# Minibinder interactions with an ArnR1-like winged helix-turn-helix protein

The target was an ArnR1-like winged helix-turn-helix domain-containing protein from a marine sediment metagenome.

Target sequence: MGGGLQKYGARRRGLSDVYADILNAIDDGLCRTKVVHRANLSYDRCNRHMNNLAKGGLVKVRTNSPSNWAVTEKGREFLKKHRELGRLILPR

Starting minibinder: HKKEKEKKVAKLLKEFEEKAKKAAKEDPDVKSFANFLIDVVNEVKNEKSAKKIIKTFRERLKQYAEKNIMKLDVDKAKDLFKNTRELLKKLQ

Modelled complex:
């Protein structure tokens, strides 16, 4: 059945919301499988997003992390901006 | 009285628009966001339903965020964010 806001938000998530979910999961130290699951994606979709995040400088390769990725300083700045914009938008 | 409610909505939108125009004129760092807000006011100025106005603002804010999140300086735009949040609250 799924539950909660993520179920409804998955149909209406914008790209920035997907990126934020991925970045937060990496920051939480999740392995790649759990990042994919936490972000409610397929492996193929998550791989495409990871490539785009790397091109944008939001993540970098880190072989000693569970996901083989780490969030960069630019990625943390993105999360801060996404959180603040959400505070403006979310009282729908 | 329907006419009184419509006058209040129009007054709130006009006051909000004047603040956004002042910001666009005085602060080049927020001019893009301020002009975006003015465009939304113009889009809804003939709309009499407060609920539809709120929905339009939130939809356009989400679209703006998706395109501009990395360019947006949320700290410098905080007064515009505050004014937008207050407008939406007063329209409810």
């Amino acid at each position: 059945m799924g539950g909660g806001l993520q179920k409804y938000g998955a149909r209406r998530r914008g790209l920035s919301d997907v990126y934020a979910d991925i970045l937060n999961a990496i920051d939480d130290g999740l392995c790649r499988t759990k990042v994919v699951h936490r972000a409610n994606l397929s492996y193929d979709r998550c791989n495409r997003h990871m490539n785009n995040l790397a091109k944008g400088g939001l993540v970098k390769v880190r072989t000693n992390s569970p996901s083989n990725w780490a969030v960069t300083e630019k990625g943390r700045e993105f999360l801060k901006k996404h959180r603040e914009l959400g505070r403006l938008i979310l009282p729908r | 009285h329907k006419k009184e409610k419509e006058k209040k909505v129009a007054k709130l939108l006009k006051e909000f628009e004047e603040k956004a125009k002042k910001a666009a004129k005085e602060d080049p760092d927020v001019k893009s966001f301020a002009n975006f807000l003015i465009d939304v006011v113009n889009e809804v100025k003939n709309e009499k339903s407060a609920k539809k106005i709120i929905k339009t603002f939130r939809e356009r804010l989400k679209q703006y965020a998706e395109k501009n999140i990395m360019k947006l300086d949320v700290d410098k735009a905080k007064d515009l964010f505050k004014n937008t949040r207050e407008l939406l609250k007063k329209l409810q």

All structures and changes in binding described here were computational predictions, not laboratory measurements.

## Helix 3 and the target's C-terminal end

The first mutant, L61K, replaced a leucine in the binder's helix 3 that lay against target Leu88 and Ile89. The modelled interaction became much weaker than in the starting design, which remained the running best. The mutant could not be placed reliably on the target, probably because a charged side chain was poorly suited to these two hydrocarbon neighbours.

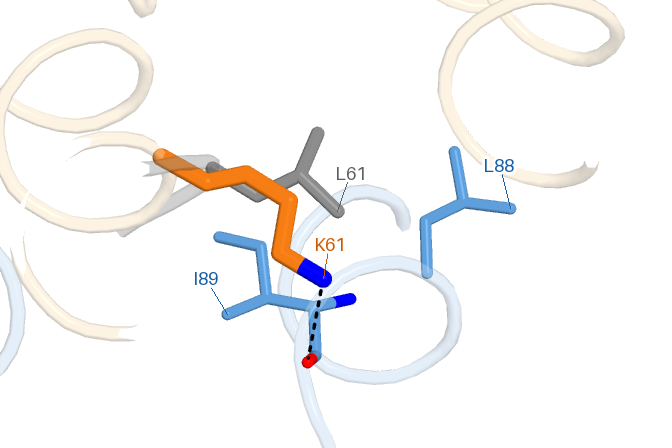
L61K beside Leu88 and Ile89, with the old side chain in gray, the new one in orange and target residues in blue. In every panel, a dashed line is a polar contact in that particular model; the text counts only contacts that most of the models share.

L61F presented an aromatic ring to the same pair of target residues. This replacement was predicted to weaken binding, though less severely than lysine, and the binding arrangement was again uncertain. Hydrophobicity alone seemed insufficient: the site may have needed leucine's size and branched shape.

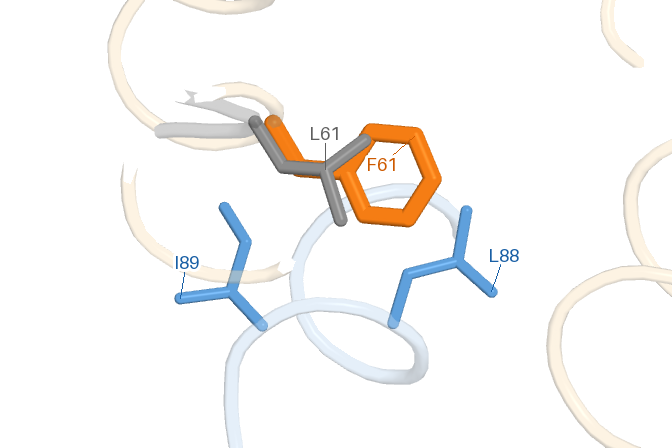
L61F with target Leu88 and Ile89.

R58K and M70L were then introduced together. Binder Arg58 had rested on target Pro91, while Met70 lay against target Lys74 and Phe78 and formed a backbone hydrogen bond to Lys81. The mutant was expected to be a weaker binder and was set aside. No dependable complex emerged, and neither conservative replacement could be singled out as the cause.

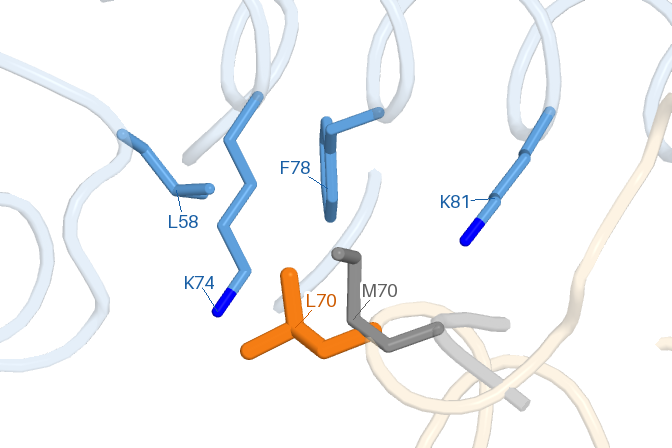
M70L among target Leu58, Lys74, Phe78 and Lys81.

## Helix 4 and the target's leucines

F81L removed a ring from the binder's helix 4, where it had contacted target Leu85 and Leu88. The modelled interaction became much stronger, and this mutant became the running best. Binder Leu81 only grazed target Glu84 and Leu88, but binder Phe33 now reached target Leu85, and binder Met70 settled against target Lys81. The smaller side chain may have let the surrounding surfaces fit together better.

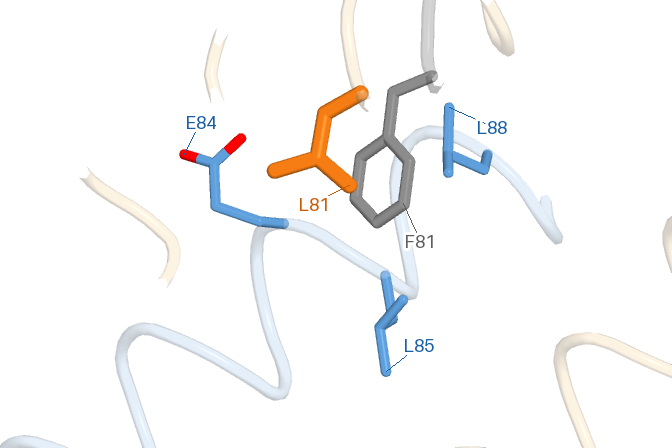
F81L near target Glu84, Leu85 and Leu88.

## The Gly14 to Asp17 segment and neighbouring contacts

The next mutant combined E66S with R85M. Binder Glu66, in helix 3, lay against target Gly14, Leu15 and Ser16, hydrogen bonding to the backbone of the latter two and to the Ser16 side chain, despite the like charge of nearby Asp17. Binder Arg85, in helix 4, touched target Leu88. The pair was predicted to be highly damaging, and left the binder's position unresolved. Serine was plausibly too short to reproduce the hydrogen bonds, although R85M may also have contributed.

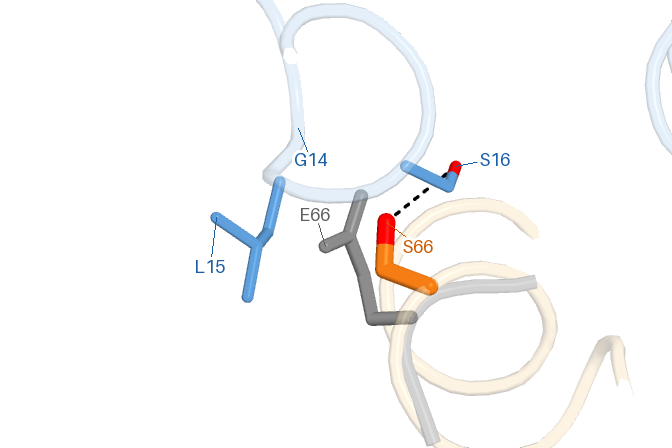
E66S facing target Gly14, Leu15 and Ser16.

E66M alone exchanged that hydrogen-bonding carboxylate for an uncharged side chain of similar length. It was predicted to weaken binding greatly. Met66 touched only target Gly14, and binder Met70 traded its packing on target Lys81 for a backbone hydrogen bond. Length evidently did not substitute for the carboxylate, which probably capped the exposed backbone NH groups at the start of the target helix.

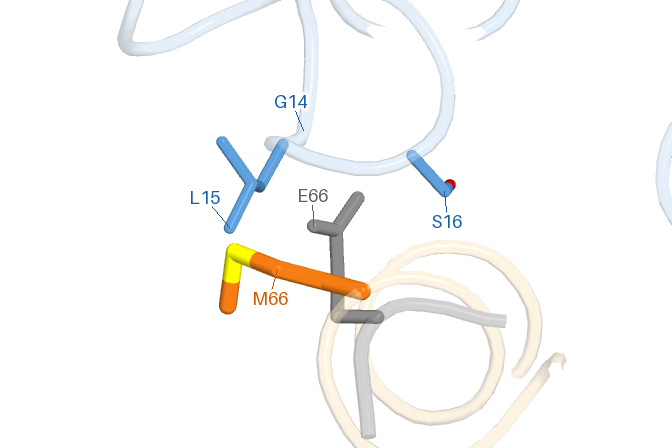
E66M alongside target Gly14, Leu15 and Ser16.

R58L and E66Y altered two polar contacts at once. In the running best, binder Arg58 hydrogen bonded to the backbone of target Leu88 and touched Ile89, while Glu66 held target Leu15 and Ser16. A much weaker binder was expected, and its placement was unreliable. Leucine could not donate a side-chain hydrogen bond, and tyrosine was probably a poor cap, but their effects were inseparable.

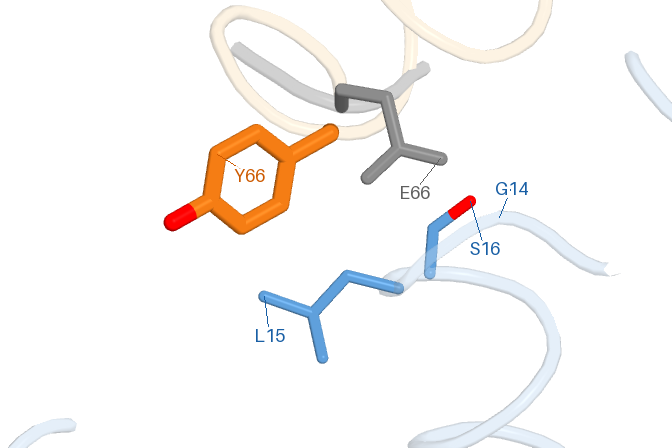
E66Y with target Gly14, Leu15 and Ser16.

E66A truncated the same glutamate in a mutant that also carried L72Q. Leu72, in the binder loop after helix 3, had contacted target Leu85 and formed a backbone hydrogen bond to Lys81. The modelled interaction weakened sharply, with no well-defined binding mode. Either the missing carboxylate or a polar amide beside Leu85 could have been responsible.

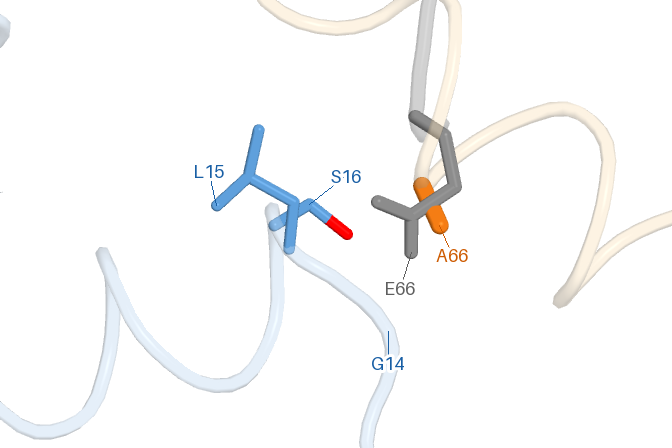
E66A opposite target Gly14, Leu15 and Ser16.

## The two ends of helix 3

L61G removed the binder side chain that rested on target Leu88 and Ile89. This was predicted to be very damaging. Gly61 made no lasting target contact, and although binder Arg85 picked up target Arg87, Met70 lost its packing on target Lys81. Glycine may have both left a cavity and loosened the helix. Together with the lysine and phenylalanine mutants, this suggested a site matched to a medium-sized aliphatic residue.

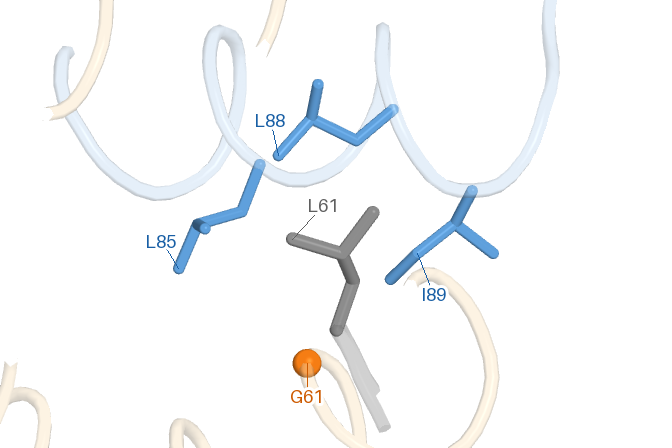
L61G near target Leu85, Leu88 and Ile89.

E66R reversed the charge of the binder residue hydrogen bonded to target Leu15 and Ser16. The modelled interaction got weaker, though by less than with methionine. Arg66 merely brushed target residues 14 to 16 and retained none of the hydrogen bonds. A positive charge near target Asp17 might have offset part of the loss, although no salt bridge appeared.

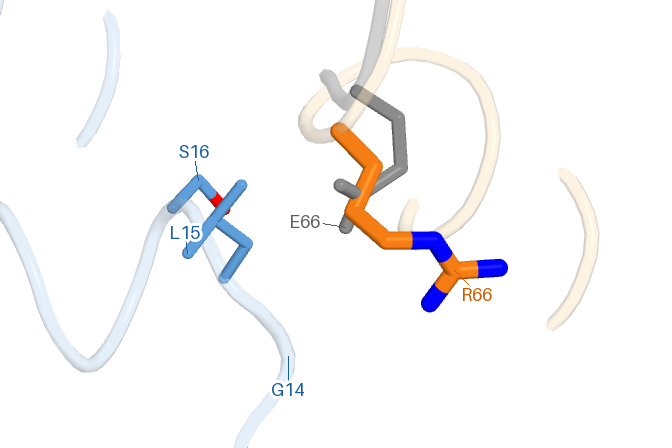
E66R beside target Gly14, Leu15 and Ser16.

K62Q was paired with E66V. Binder Lys62 had only glancing contact with target Arg12 and Ile89 in the running best, whereas Glu66 made its hydrogen bonds to Leu15 and Ser16. Together the replacements were predicted to weaken binding substantially. Gln62 hydrogen bonded to target Asp17, Val66 touched Leu15, and binder Leu81 packed against target Leu88, while Met70 again exchanged packing on target Lys81 for a backbone bond. These gains apparently could not repay the lost cap, though the two replacements were not separated.

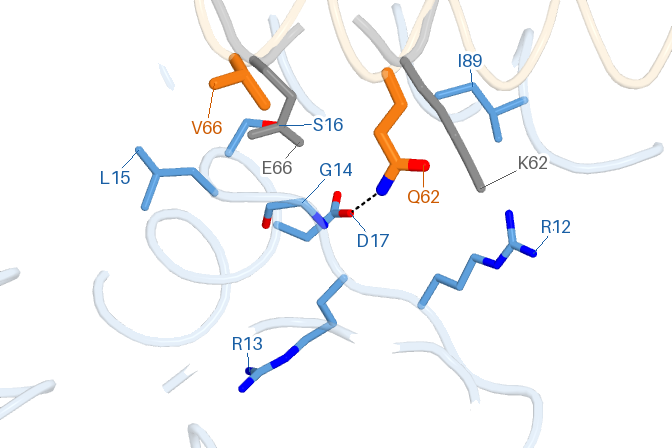
E66V and K62Q with target residues Arg12 to Asp17 and Ile89.

R58K and E66K placed lysines where binder Arg58 had bonded to the target's Leu88 backbone and Glu66 to Leu15 and Ser16. This mutant was expected to be a weaker binder. Lys58 still touched target Ile89 and now hydrogen bonded to its backbone, but Lys66 scarcely reached Ser16. The resemblance to E66R pointed to position 66 as the likelier cause.

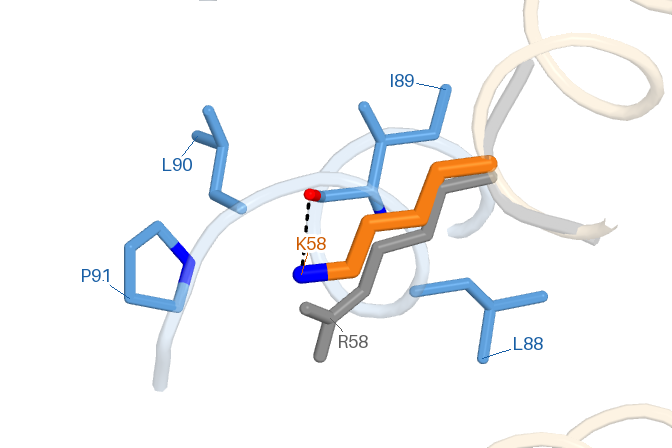
R58K near target Leu88, Ile89, Leu90 and Pro91.

## Positions 65, 66 and 70 between two target helices

Another mutant carried K5E and A65K. Lys5, in the binder's helix 1, had no persistent target contact, and Ala65, in helix 3, lightly touched target Ser16 and Leu85. The combination was predicted to be strongly advantageous, and it became the running best with F81L retained.

Glu5 stayed off the interface, whereas Lys65 lay against target Ser16, His82, Leu85 and Ile89 and formed a salt bridge with Asp17. Binder Tyr64 also gained contact with target Leu85, while Glu66 stopped packing on Leu15 and binder Ile69 left Leu85. Lysine seemed to fill the space with its hydrocarbon stem while delivering a charge to Asp17, although a contribution from K5E was not excluded.

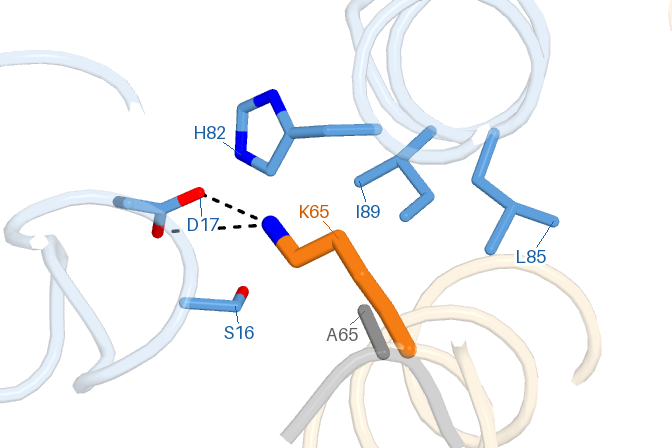
A65K among target Ser16, Asp17, His82, Leu85 and Ile89.

On this background, E66K was combined with M70P. Binder Glu66 still hydrogen bonded to target Leu15 and Ser16, and Met70 contacted target Lys74, Phe78 and Lys81. The modelled interaction became far weaker, and no trustworthy arrangement was obtained. Proline may have distorted the end of helix 3, compounding the loss of the carboxylate.

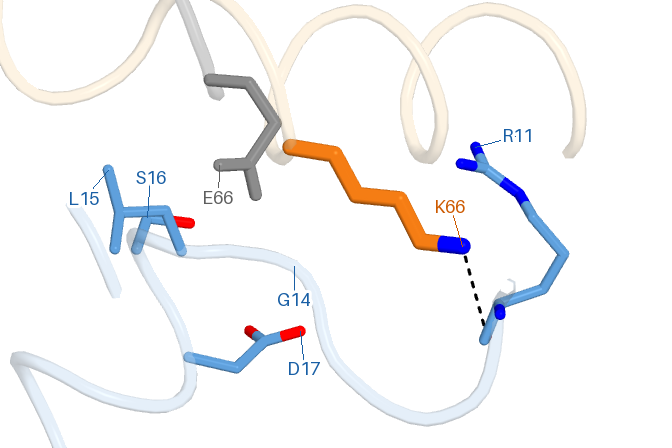
E66K with target Arg11, Gly14, Leu15, Ser16 and Asp17.

K65V substituted a short, branched residue for the lysine that reached from target Leu85 to Asp17. A much weaker binder was expected. The binder shifted, and Val65 kept only target Leu85. Binder Ile69 gained target Ser16, but Phe33 and Tyr64 lost Leu85 and Met70 lost Lys74. Since Glu5 was still present, this supported a major role for Lys65, whose reach and charge both valine and alanine lacked.

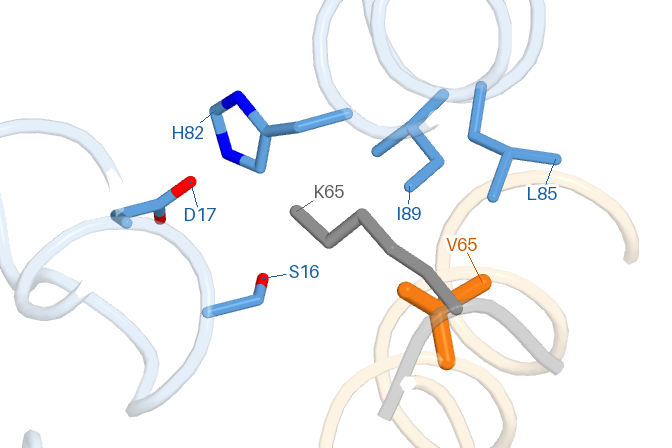
K65V amid target Ser16, Asp17, His82, Leu85 and Ile89.

E66A, now alone, removed the carboxylate bonded to target Leu15 and Ser16. It was predicted to be severely damaging. Ala66 made only marginal contact with target Gly3 and Ser16, and binder Lys65 lost its contact with Ser16. The cap therefore appeared necessary even with lysine next door.

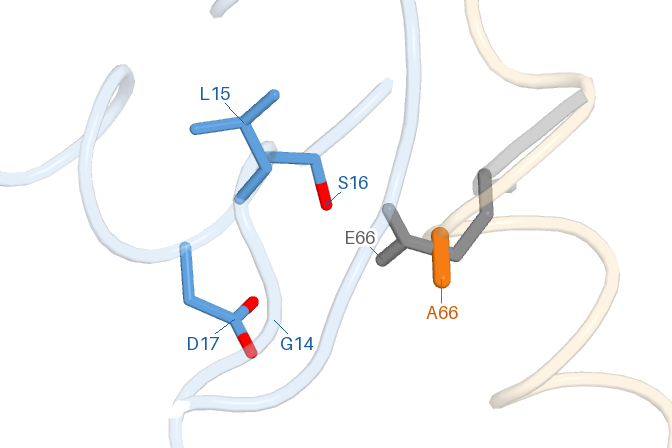
E66A near target Gly14, Leu15, Ser16 and Asp17.

## Requirements of the target surface

The best design overall carried K5E, A65K and F81L. Its interface was modelled with confidence, and it was expected to be a much stronger binder than the starting design.

Final minibinder: HKKEEEKKVAKLLKEFEEKAKKAAKEDPDVKSFANFLIDVVNEVKNEKSAKKIIKTFRERLKQYKEKNIMKLDVDKAKDLLKNTRELLKKLQ

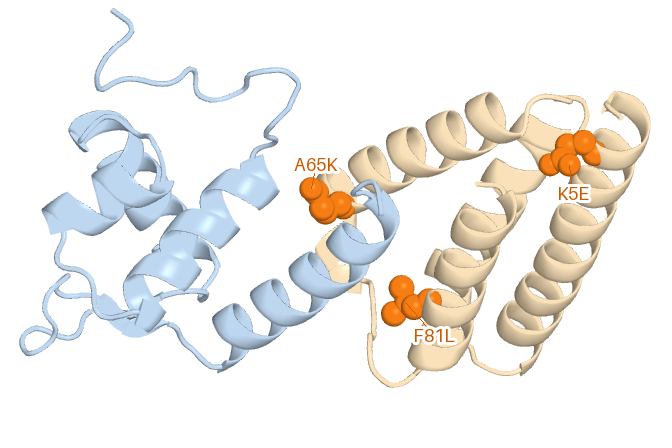
The whole final complex, with the target in pale blue, the binder in pale orange and side chains that differ from the start as orange spheres.

The predictions favored glutamate at binder position 66, capping the target helix at Leu15 and Ser16, beside a long, positive lysine at 65 that crossed Leu85 and paired with Asp17. Against the target's hydrophobic Leu85, Leu88 and Ile89, they favored leucine at binder position 61, and leucine over the bulkier phenylalanine at 81.

Binder Phe33, Tyr64 and Leu72 also covered target Leu85, while Ile69 and Met70 covered Phe78 and Lys81. Arg58 bonded to the target backbone at Leu88 and Ile89, and Asp75 paired with target Lys80. None of these was tested alone, so their requirements remained less certain.

The predictions argued against charge, an aromatic ring or glycine at position 61, against short side chains at 65, and against giving up the carboxylate at 66, even though it sat close to a like charge on the target.